# Mutations in a nanobody modelled against an SCP2 domain-containing protein

The target was an SCP2 domain-containing protein from Bacillota.

Target sequence: MTPDGATGSVTADDLTAILEDFKERANENRIVRKMLKDWTRNIQVTATDLGRVWTIVVDNGTVLRIAAGPVEPRHVHIQSDAEALAGIFRGEKNPVEEFSKGNLKFTGSARDEMRIDAVIQYIWDD

Starting nanobody, numbered sequentially: QVQLQESGGGLVQPGGSLRLSCAASGTTIIRHLMGWYRQAPGKERELVASIVGTDFPYYAESVEGRFTISRDNVKNTLYLQMNSLKPEDTAMYYCRDHYTRSWGQGTQVTVSS

Backbone model:
């Protein structure tokens, strides 16, 4: 393992489990469900160091599934290494801060970016 | 260190208006998910309104149409405009910065004839 490395020990299976847990938390959170109401998006997540892609499929307030691979149309694209993605979707890293540091690339509308950031902040709010 | 200082509470008659302020120091709140919560005696603290940037206000059903959340990024201050106040709005109101997980000390709003 690289001691300073972005690719550490986080595997594709780890990220799948993290995204599935994130989905369950989003669907159980009443405020998040309201924030996603009338919002339908395919959010593609790429772990750049693993060469792997998932899609968070959101349909009108519900995260329906975590797809293995791309789902068209792509509305949002989040790109980072596996360790950063794991930290973000576990609520251990702040996505806005990671973006500011150049550790995360976001492609999509600013409004979608802010909504996703808010959802993550609400899911992991202690 | 992050501090949130609420102000603007007080005693008001039903139908009246108040504007609450939450001045932040030790952090810049521009990108933060900010919220107003309230707690009446013997009840759990509840979210009243929240906002990210200018585009994503959320309002509890009980206050929608009567309350408006906003921010002034120059003053680093969050606001809650409360119109058409009802006795049921009586509570201690708290500001929260969700990013820093900080709370203010609260400001009392009492709606009574």
């Amino acid at each position: 393992m690289t001691p300073d490395g972005a690719t550490g020990s986080v595997t594709a299976d780890d990220l799948t489990a993290i995204l599935e847990d994130f989905k369950e938390r989003a669907n159980e959170n009443r405020i998040v469900r309201k924030m996603l109401k009338d919002w339908t998006r395919n959010i593609q997540v790429t772990a750049t160091d693993l060469g792997r892609v998932w899609t968070i499929v959101v349909d009108n307030g519900t995260v329906l599934r975590i797809a293995a691979g791309p789902v068209e149309p792509r509305h949002v694209h989040i790109q980072s290494d596996a360790e950063a993605l794991a930290g973000i979707f576990r609520g251990e890293k702040n996505p806005v801060e990671e973006f500011s540091k150049g550790n995360l690339k976001f492609t999509g509308s600013a409004r979608d970016e802010m909504r996703i950031d808010a959802v993550i902040q609400y899911i992991w709010d202690d | 260190q992050v501090q949130l200082q609420e102000s603007g509470g007080g005693l008001v008659q039903p139908g009246g208006s108040l504007r609450l302020s939450c001045a932040a120091s030790g952090t810049t709140i521009i990108r933060h998910l900010m919220g107003w919560y309230r707690q009446a005696p013997g009840k759990e603290r509840e979210l009243v309104a929240s906002i990210v940037g200018t585009d994503f206000p959320y309002y509890a059903e009980s206050v929608e149409g009567r309350f408006t959340i906003s921010r002034d990024n120059v003053k680093n201050t969050l606001y809650l405009q409360m119109n058409s106040l009802k006795p049921e709005d009586t509570a201690m109101y708290y500001c929260r910065d969700h990013y820093t997980r900080s709370w203010g000390q609260g400001t009392q709003v009492t709606v009574s004839s």

All structures and binding outcomes came from computed predictions of the interface, not from measurement.

## Ser50 to Gly and Val52 to Thr

With these CDR2 mutations, predicted affinity fell far below that of the starting design. Ser50 had hydrogen-bonded to target Tyr122, and Val52 had packed against target Met114 and Ala118. The candidate could not be placed reliably, but losing a hydroxyl or making a hydrophobic contact polar could each have been costly.

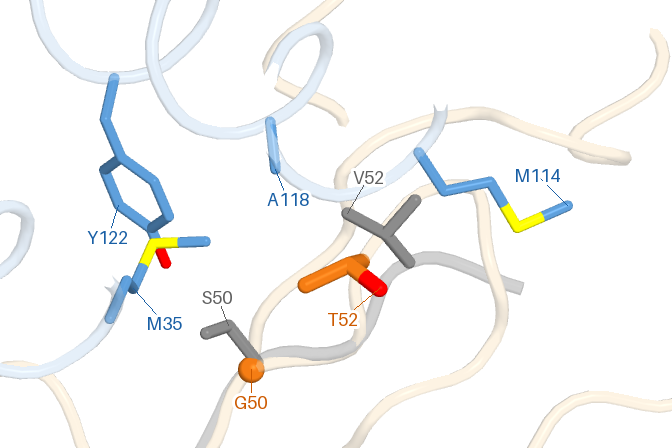
Ser50 to Gly and Val52 to Thr overlaid on the earlier pose near target Met114, Ala118 and Tyr122, with old side chains gray, new ones orange and target residues blue. Dashes in these pictures mark polar contacts in a single prediction; the text goes by what most predictions agree on, which may be fewer bonds.

## Tyr99 to Arg and Arg101 to Lys

For this CDR3 pair, the model expected binding to strengthen, and both were carried forward. Tyr99 had touched target Asn94 and hydrogen-bonded to Glu97. Arginine instead hydrogen-bonded to target Asn94, packed against Gln121 and formed a salt bridge with Asp117, while Lys101 preserved the bridge to target Asp126. A second positive charge plausibly suited this acidic region.

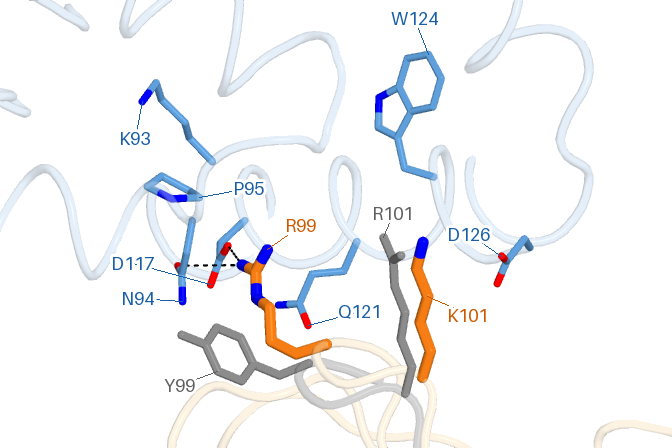
Tyr99 to Arg and Arg101 to Lys near target Asn94, Asp117, Gln121 and Asp126.

## Arg31 to Asn and Leu33 to Ile

These CDR1 mutations raised predicted affinity, and the candidate became the best design so far. Asn31 kept a backbone hydrogen bond to target Gln121 but gave up salt bridges to Glu113 and Asp117. Ile33 lost its own backbone bond to target Gln121 and extended its packing to Asp125. Binder Val52 gained contact with target Tyr122, while CDR3 lost interactions with Asp125 and Asn94. These contacts did not readily explain the gain.

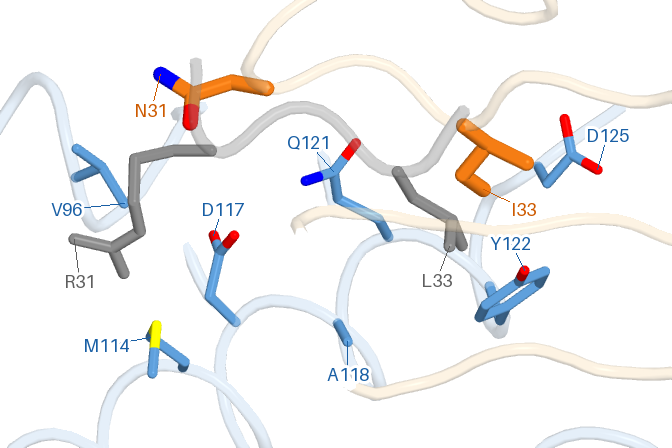
Arg31 to Asn and Leu33 to Ile near target Asp117, Gln121, Tyr122 and Asp125.

## Ser50 to Val and Phe56 to His

This CDR2 pair appeared to hurt predicted binding severely, leaving no dependable pose. Valine could not reproduce the serine's hydrogen bond to target Tyr122. Phe56 had lain against target Met35, Arg111, Met114 and Arg115, whose long aliphatic portions may have suited a smaller, more polar ring poorly.

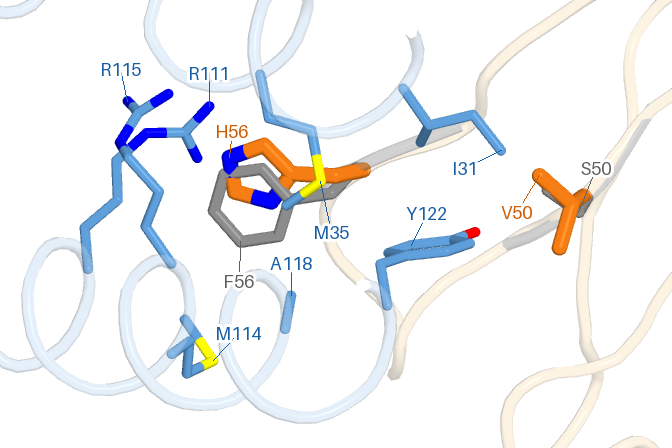
Ser50 to Val and Phe56 to His overlaid on the earlier pose near target Met35, Met114, Arg115 and Tyr122.

## Asn31 to Val, Asp55 to Trp and Phe56 to Glu

With these three in place, the binder was predicted to bind much more weakly. Val31 lost the backbone bond to target Gln121. Trp55 packed against target Met35, Arg111, Arg115 and Ala118, while Glu56 took over the salt bridge to Arg111 from Asp55. Tryptophan apparently could not make up for the combined changes, including the loss of Phe56.

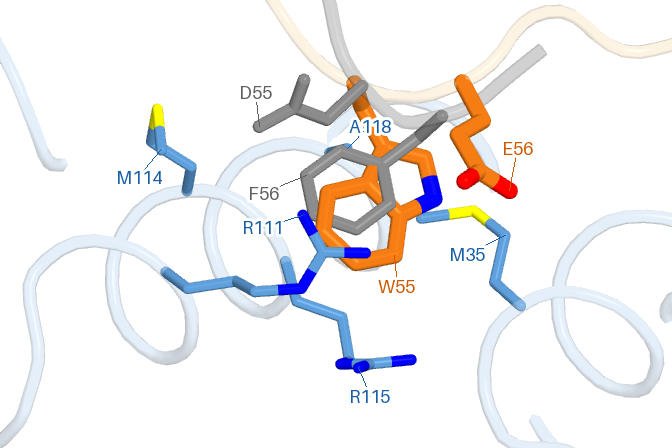
Asp55 to Trp and Phe56 to Glu near target Met35, Arg111, Arg115 and Ala118.

## Ser50 to Phe and Arg99 to Phe

The candidate with two added phenylalanines lost much of its predicted affinity, and its pose was uncertain. In the best design so far, Arg99 only grazed target Asn94. Suspicion therefore fell more on position 50, where a bulky ring replaced the small hydrogen-bonding partner of target Tyr122.

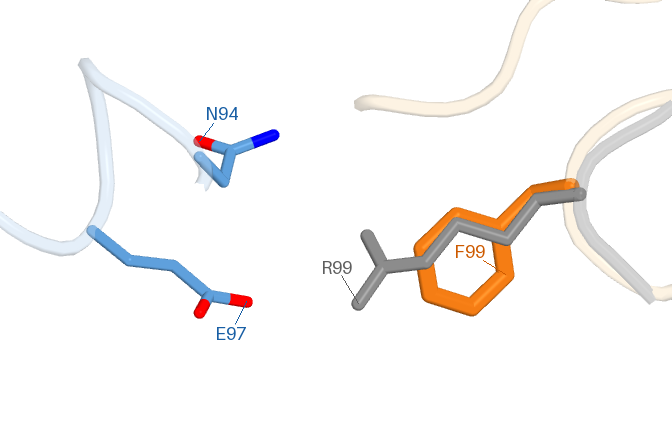
Arg99 to Phe overlaid on the earlier pose near target Asn94 and Glu97.

## His32 to Gln, Asp55 to Gln and Phe56 to Glu

After these mutations, predicted affinity was greatly diminished, with no reliable placement. His32 in CDR1 had made no consistent target contact. The CDR2 changes removed both the aspartate paired with target Arg111 and the aromatic ring beside it, a likelier source of the decline.

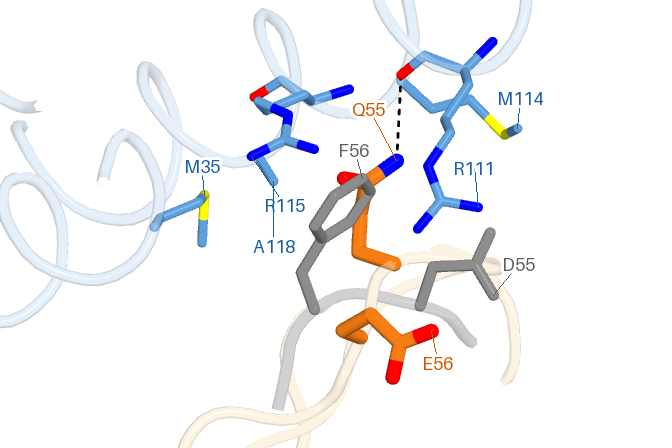
Asp55 to Gln and Phe56 to Glu near target Met35, Arg111, Met114 and Arg115.

## Val52 to Ile and Phe56 to Tyr

For these conservative mutations, the model expected binding to fall steeply and found no convincing pose. Val52 had packed against target Ala118 and Tyr122, and Phe56 against the target's methionine and arginine patch. Adding only a methylene and a hydroxyl may have crowded at least one closely fitted site.

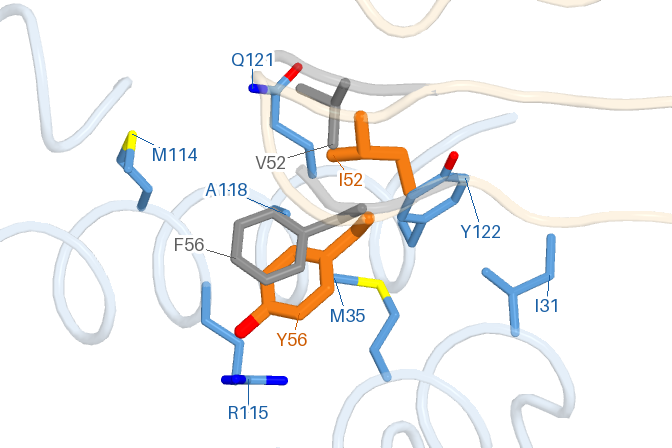
Val52 to Ile and Phe56 to Tyr overlaid on the earlier pose near target Met35, Met114, Ala118 and Tyr122.

## Ile33 to Leu, Gly53 to Asn and Asp55 to Leu

Through these mutations predicted affinity rose, and all three were carried forward. The restored Leu33 recovered its backbone bond to target Gln121. Asn53 touched target Met114 and hydrogen-bonded to its backbone, where glycine had made no steady contact. Leu55 gave up the salt bridge to target Arg111 but packed against both Arg111 and Met114. Closer coverage of that methionine probably helped, although no mutation was isolated.

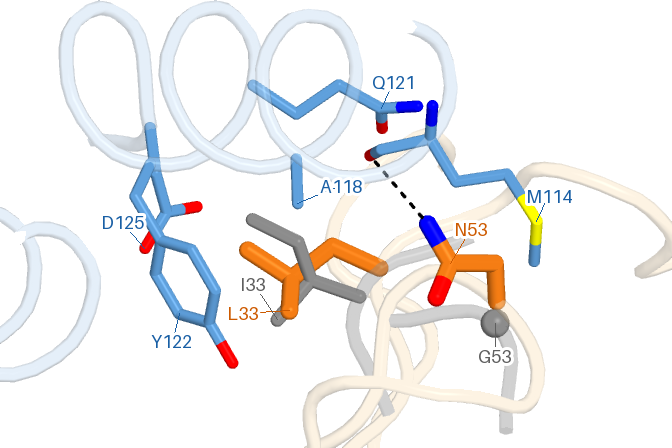
Ile33 to Leu and Gly53 to Asn near target Met114, Gln121, Tyr122 and Asp125.

## Thr28 to Ile, Ile30 to Ala and Thr54 to Pro

These mutations seemed neutral for predicted binding and were not kept. CDR1 positions 28 and 30 made no steady target contact before or after, and CDR2 position 54 only brushed target Met114 with either residue. Their peripheral placement likely explained the tolerance.

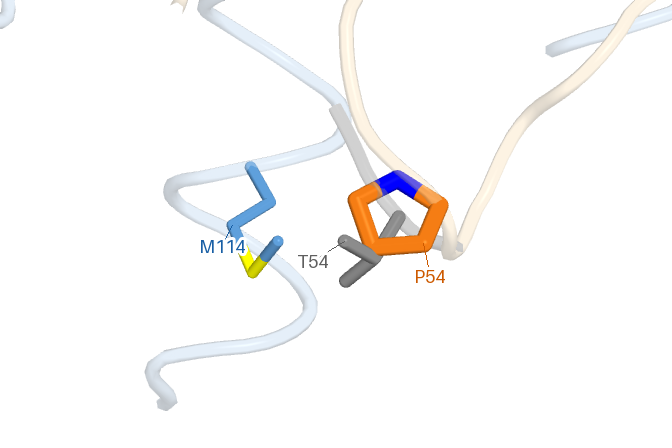
Thr54 to Pro beside target Met114.

## Asn31 to Ile and Arg99 to Glu

With this pair, the binder was predicted to bind less well. Binder Ile31 added contacts with target Asn94, Val96 and Glu97. However, Arg99 had by then formed a salt bridge with target Glu97, and Glu99, despite hydrogen-bonding to target Asn94, placed a like charge there. Binder Tyr58 and Glu64 also lost contact with target Lys34. Repulsion and these losses may have outweighed the added packing.

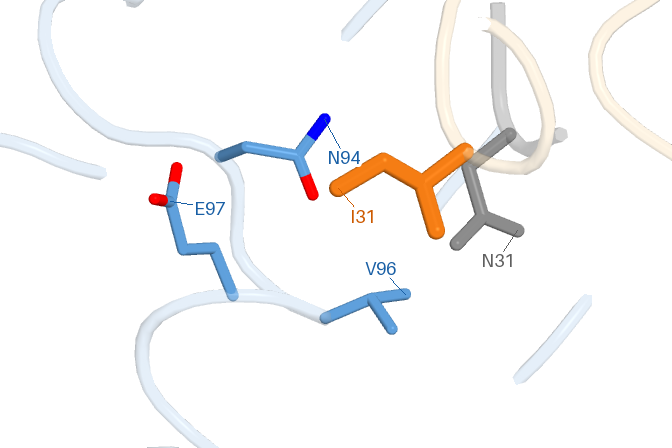
Asn31 to Ile near target Asn94, Val96 and Glu97.

## Leu55 to Ile and His98 to Ser

This candidate roughly kept its predicted affinity and did not replace the best design so far. Ile55 packed against target Arg111 and Met114 as leucine had. In CDR3, Ser98 lost the histidine's packing against target Asp125 but preserved the hydrogen bond, suggesting that the bond mattered more than the ring.

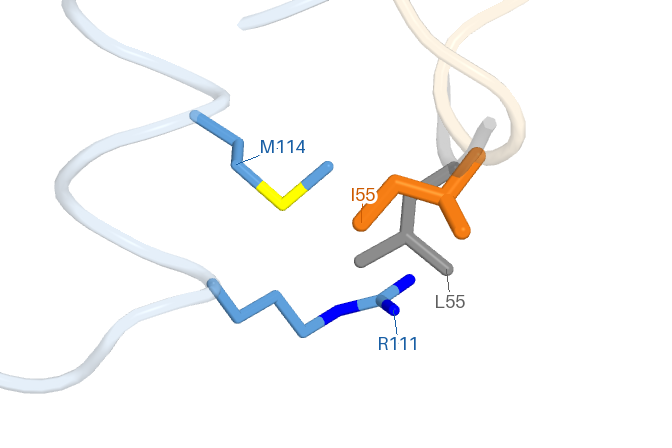
Leu55 to Ile beside target Arg111 and Met114.

## Ser50 to Asp and Lys101 to Ser

Following these mutations, predicted affinity was sharply diminished. Asp50 still touched target Tyr122 but no longer hydrogen-bonded to it. Lys101 had retained only a marginal contact with target Asp126, so its loss seemed less important than placing a charge against the tyrosine.

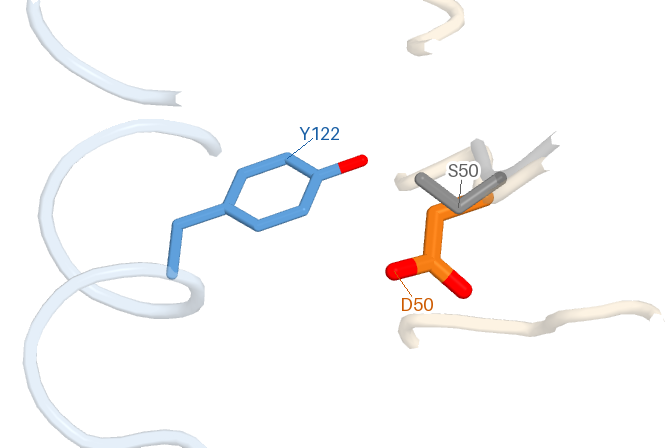
Ser50 to Asp beside target Tyr122.

## Asn53 to Asp and Leu55 to Ile

For this CDR2 pair, the model expected a large fall in binding. Asp53 lost the hydrogen bond to the backbone of target Met114, Ile55 lost contact with target Arg111, and binder Arg99 lost its bridge to target Glu97. Because Ile55 had been tolerated alongside Ser98, aspartate was the likelier cause, perhaps because it lacks asparagine's hydrogen-bond donor.

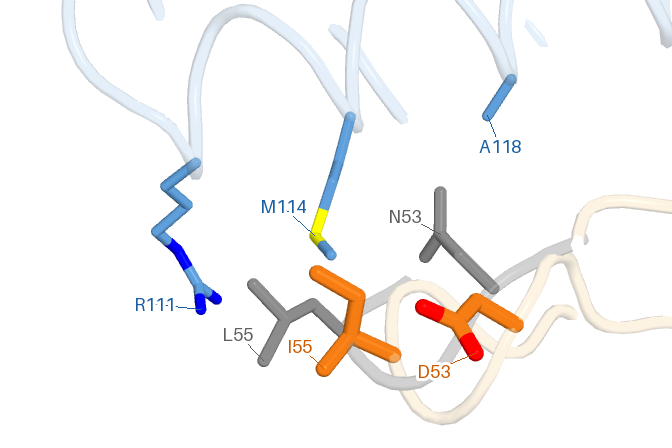
Asn53 to Asp and Leu55 to Ile near target Arg111, Met114 and Ala118.

## Val52 to Gln, Leu55 to Pro and Phe56 to Val

These mutations lowered predicted affinity greatly and left the pose unresolved. The three original CDR2 side chains had covered a target helix from Arg111 to Tyr122. A polar glutamine, a constraining proline and a shortened side chain could each have disrupted that packing.

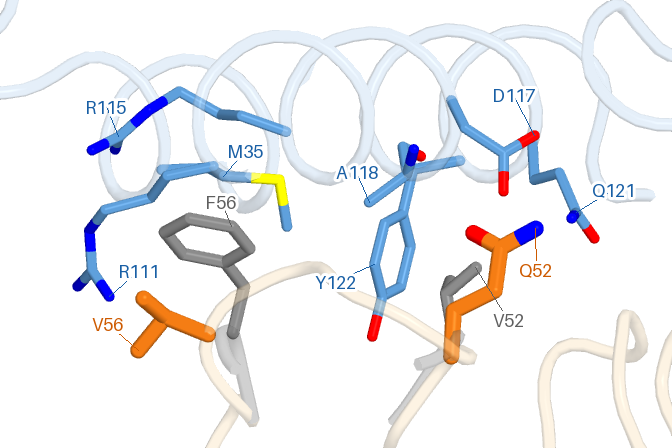
Val52 to Gln and Phe56 to Val overlaid on the earlier pose near target Met35, Arg115, Ala118 and Tyr122.

## Leu55 to Ile and His98 to Leu

This pair appeared to weaken predicted binding markedly. Ile55 kept its contacts with target Arg111 and Met114, whereas Leu98 touched target Asp125 without hydrogen-bonding. The candidate differed from the neutral Ile55 and Ser98 candidate only at position 98, which implicated the leucine, probably because it left the carboxylate without that polar partner.

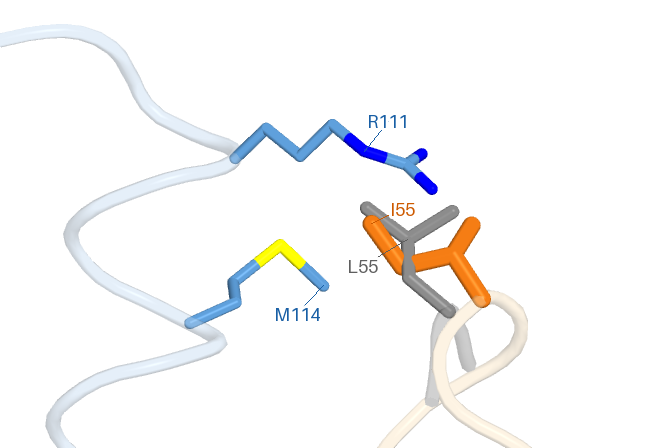
Leu55 to Ile next to target Arg111 and Met114.

## The best design overall

The best design arose from the candidate that introduced Asn53 and Leu55. It also differed from the start by Asn31, Arg99 and Lys101, and it was predicted to bind far better, with a confidently modelled interface.

Final sequence: QVQLQESGGGLVQPGGSLRLSCAASGTTIINHLMGWYRQAPGKERELVASIVNTLFPYYAESVEGRFTISRDNVKNTLYLQMNSLKPEDTAMYYCRDHRTKSWGQGTQVTVSS

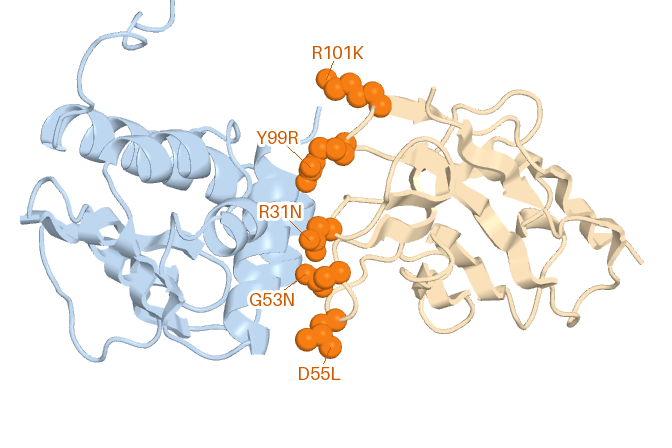
The final complex, with the target pale blue, the binder pale orange and side chains differing from the start as orange spheres.

## What the predictions favored

The predictions favored a close CDR2 fit along the target helix spanning Arg111 to Tyr122. On the binder, this meant a small hydrogen-bonding serine at 50, a compact valine at 52, a neutral amide at 53, leucine or isoleucine at 55, and phenylalanine at 56. Every candidate altering position 50, 52 or 56 fared far worse in prediction, though always with accompanying mutations.

Around this core, binder Asn31 and Leu33 made backbone bonds to target Gln121, while Tyr58 and framework Glu64 engaged target Lys34. The acidic edge of the target favored a hydrogen-bond donor at binder position 98, facing Asp125, and apparently a positive charge at 99, near Glu97. Binder positions 28, 30 and 54 tolerated change. The predictions argued against acidic residues at 50, 53, 56 or 99, leucine at 98, and even modest reshaping of the core.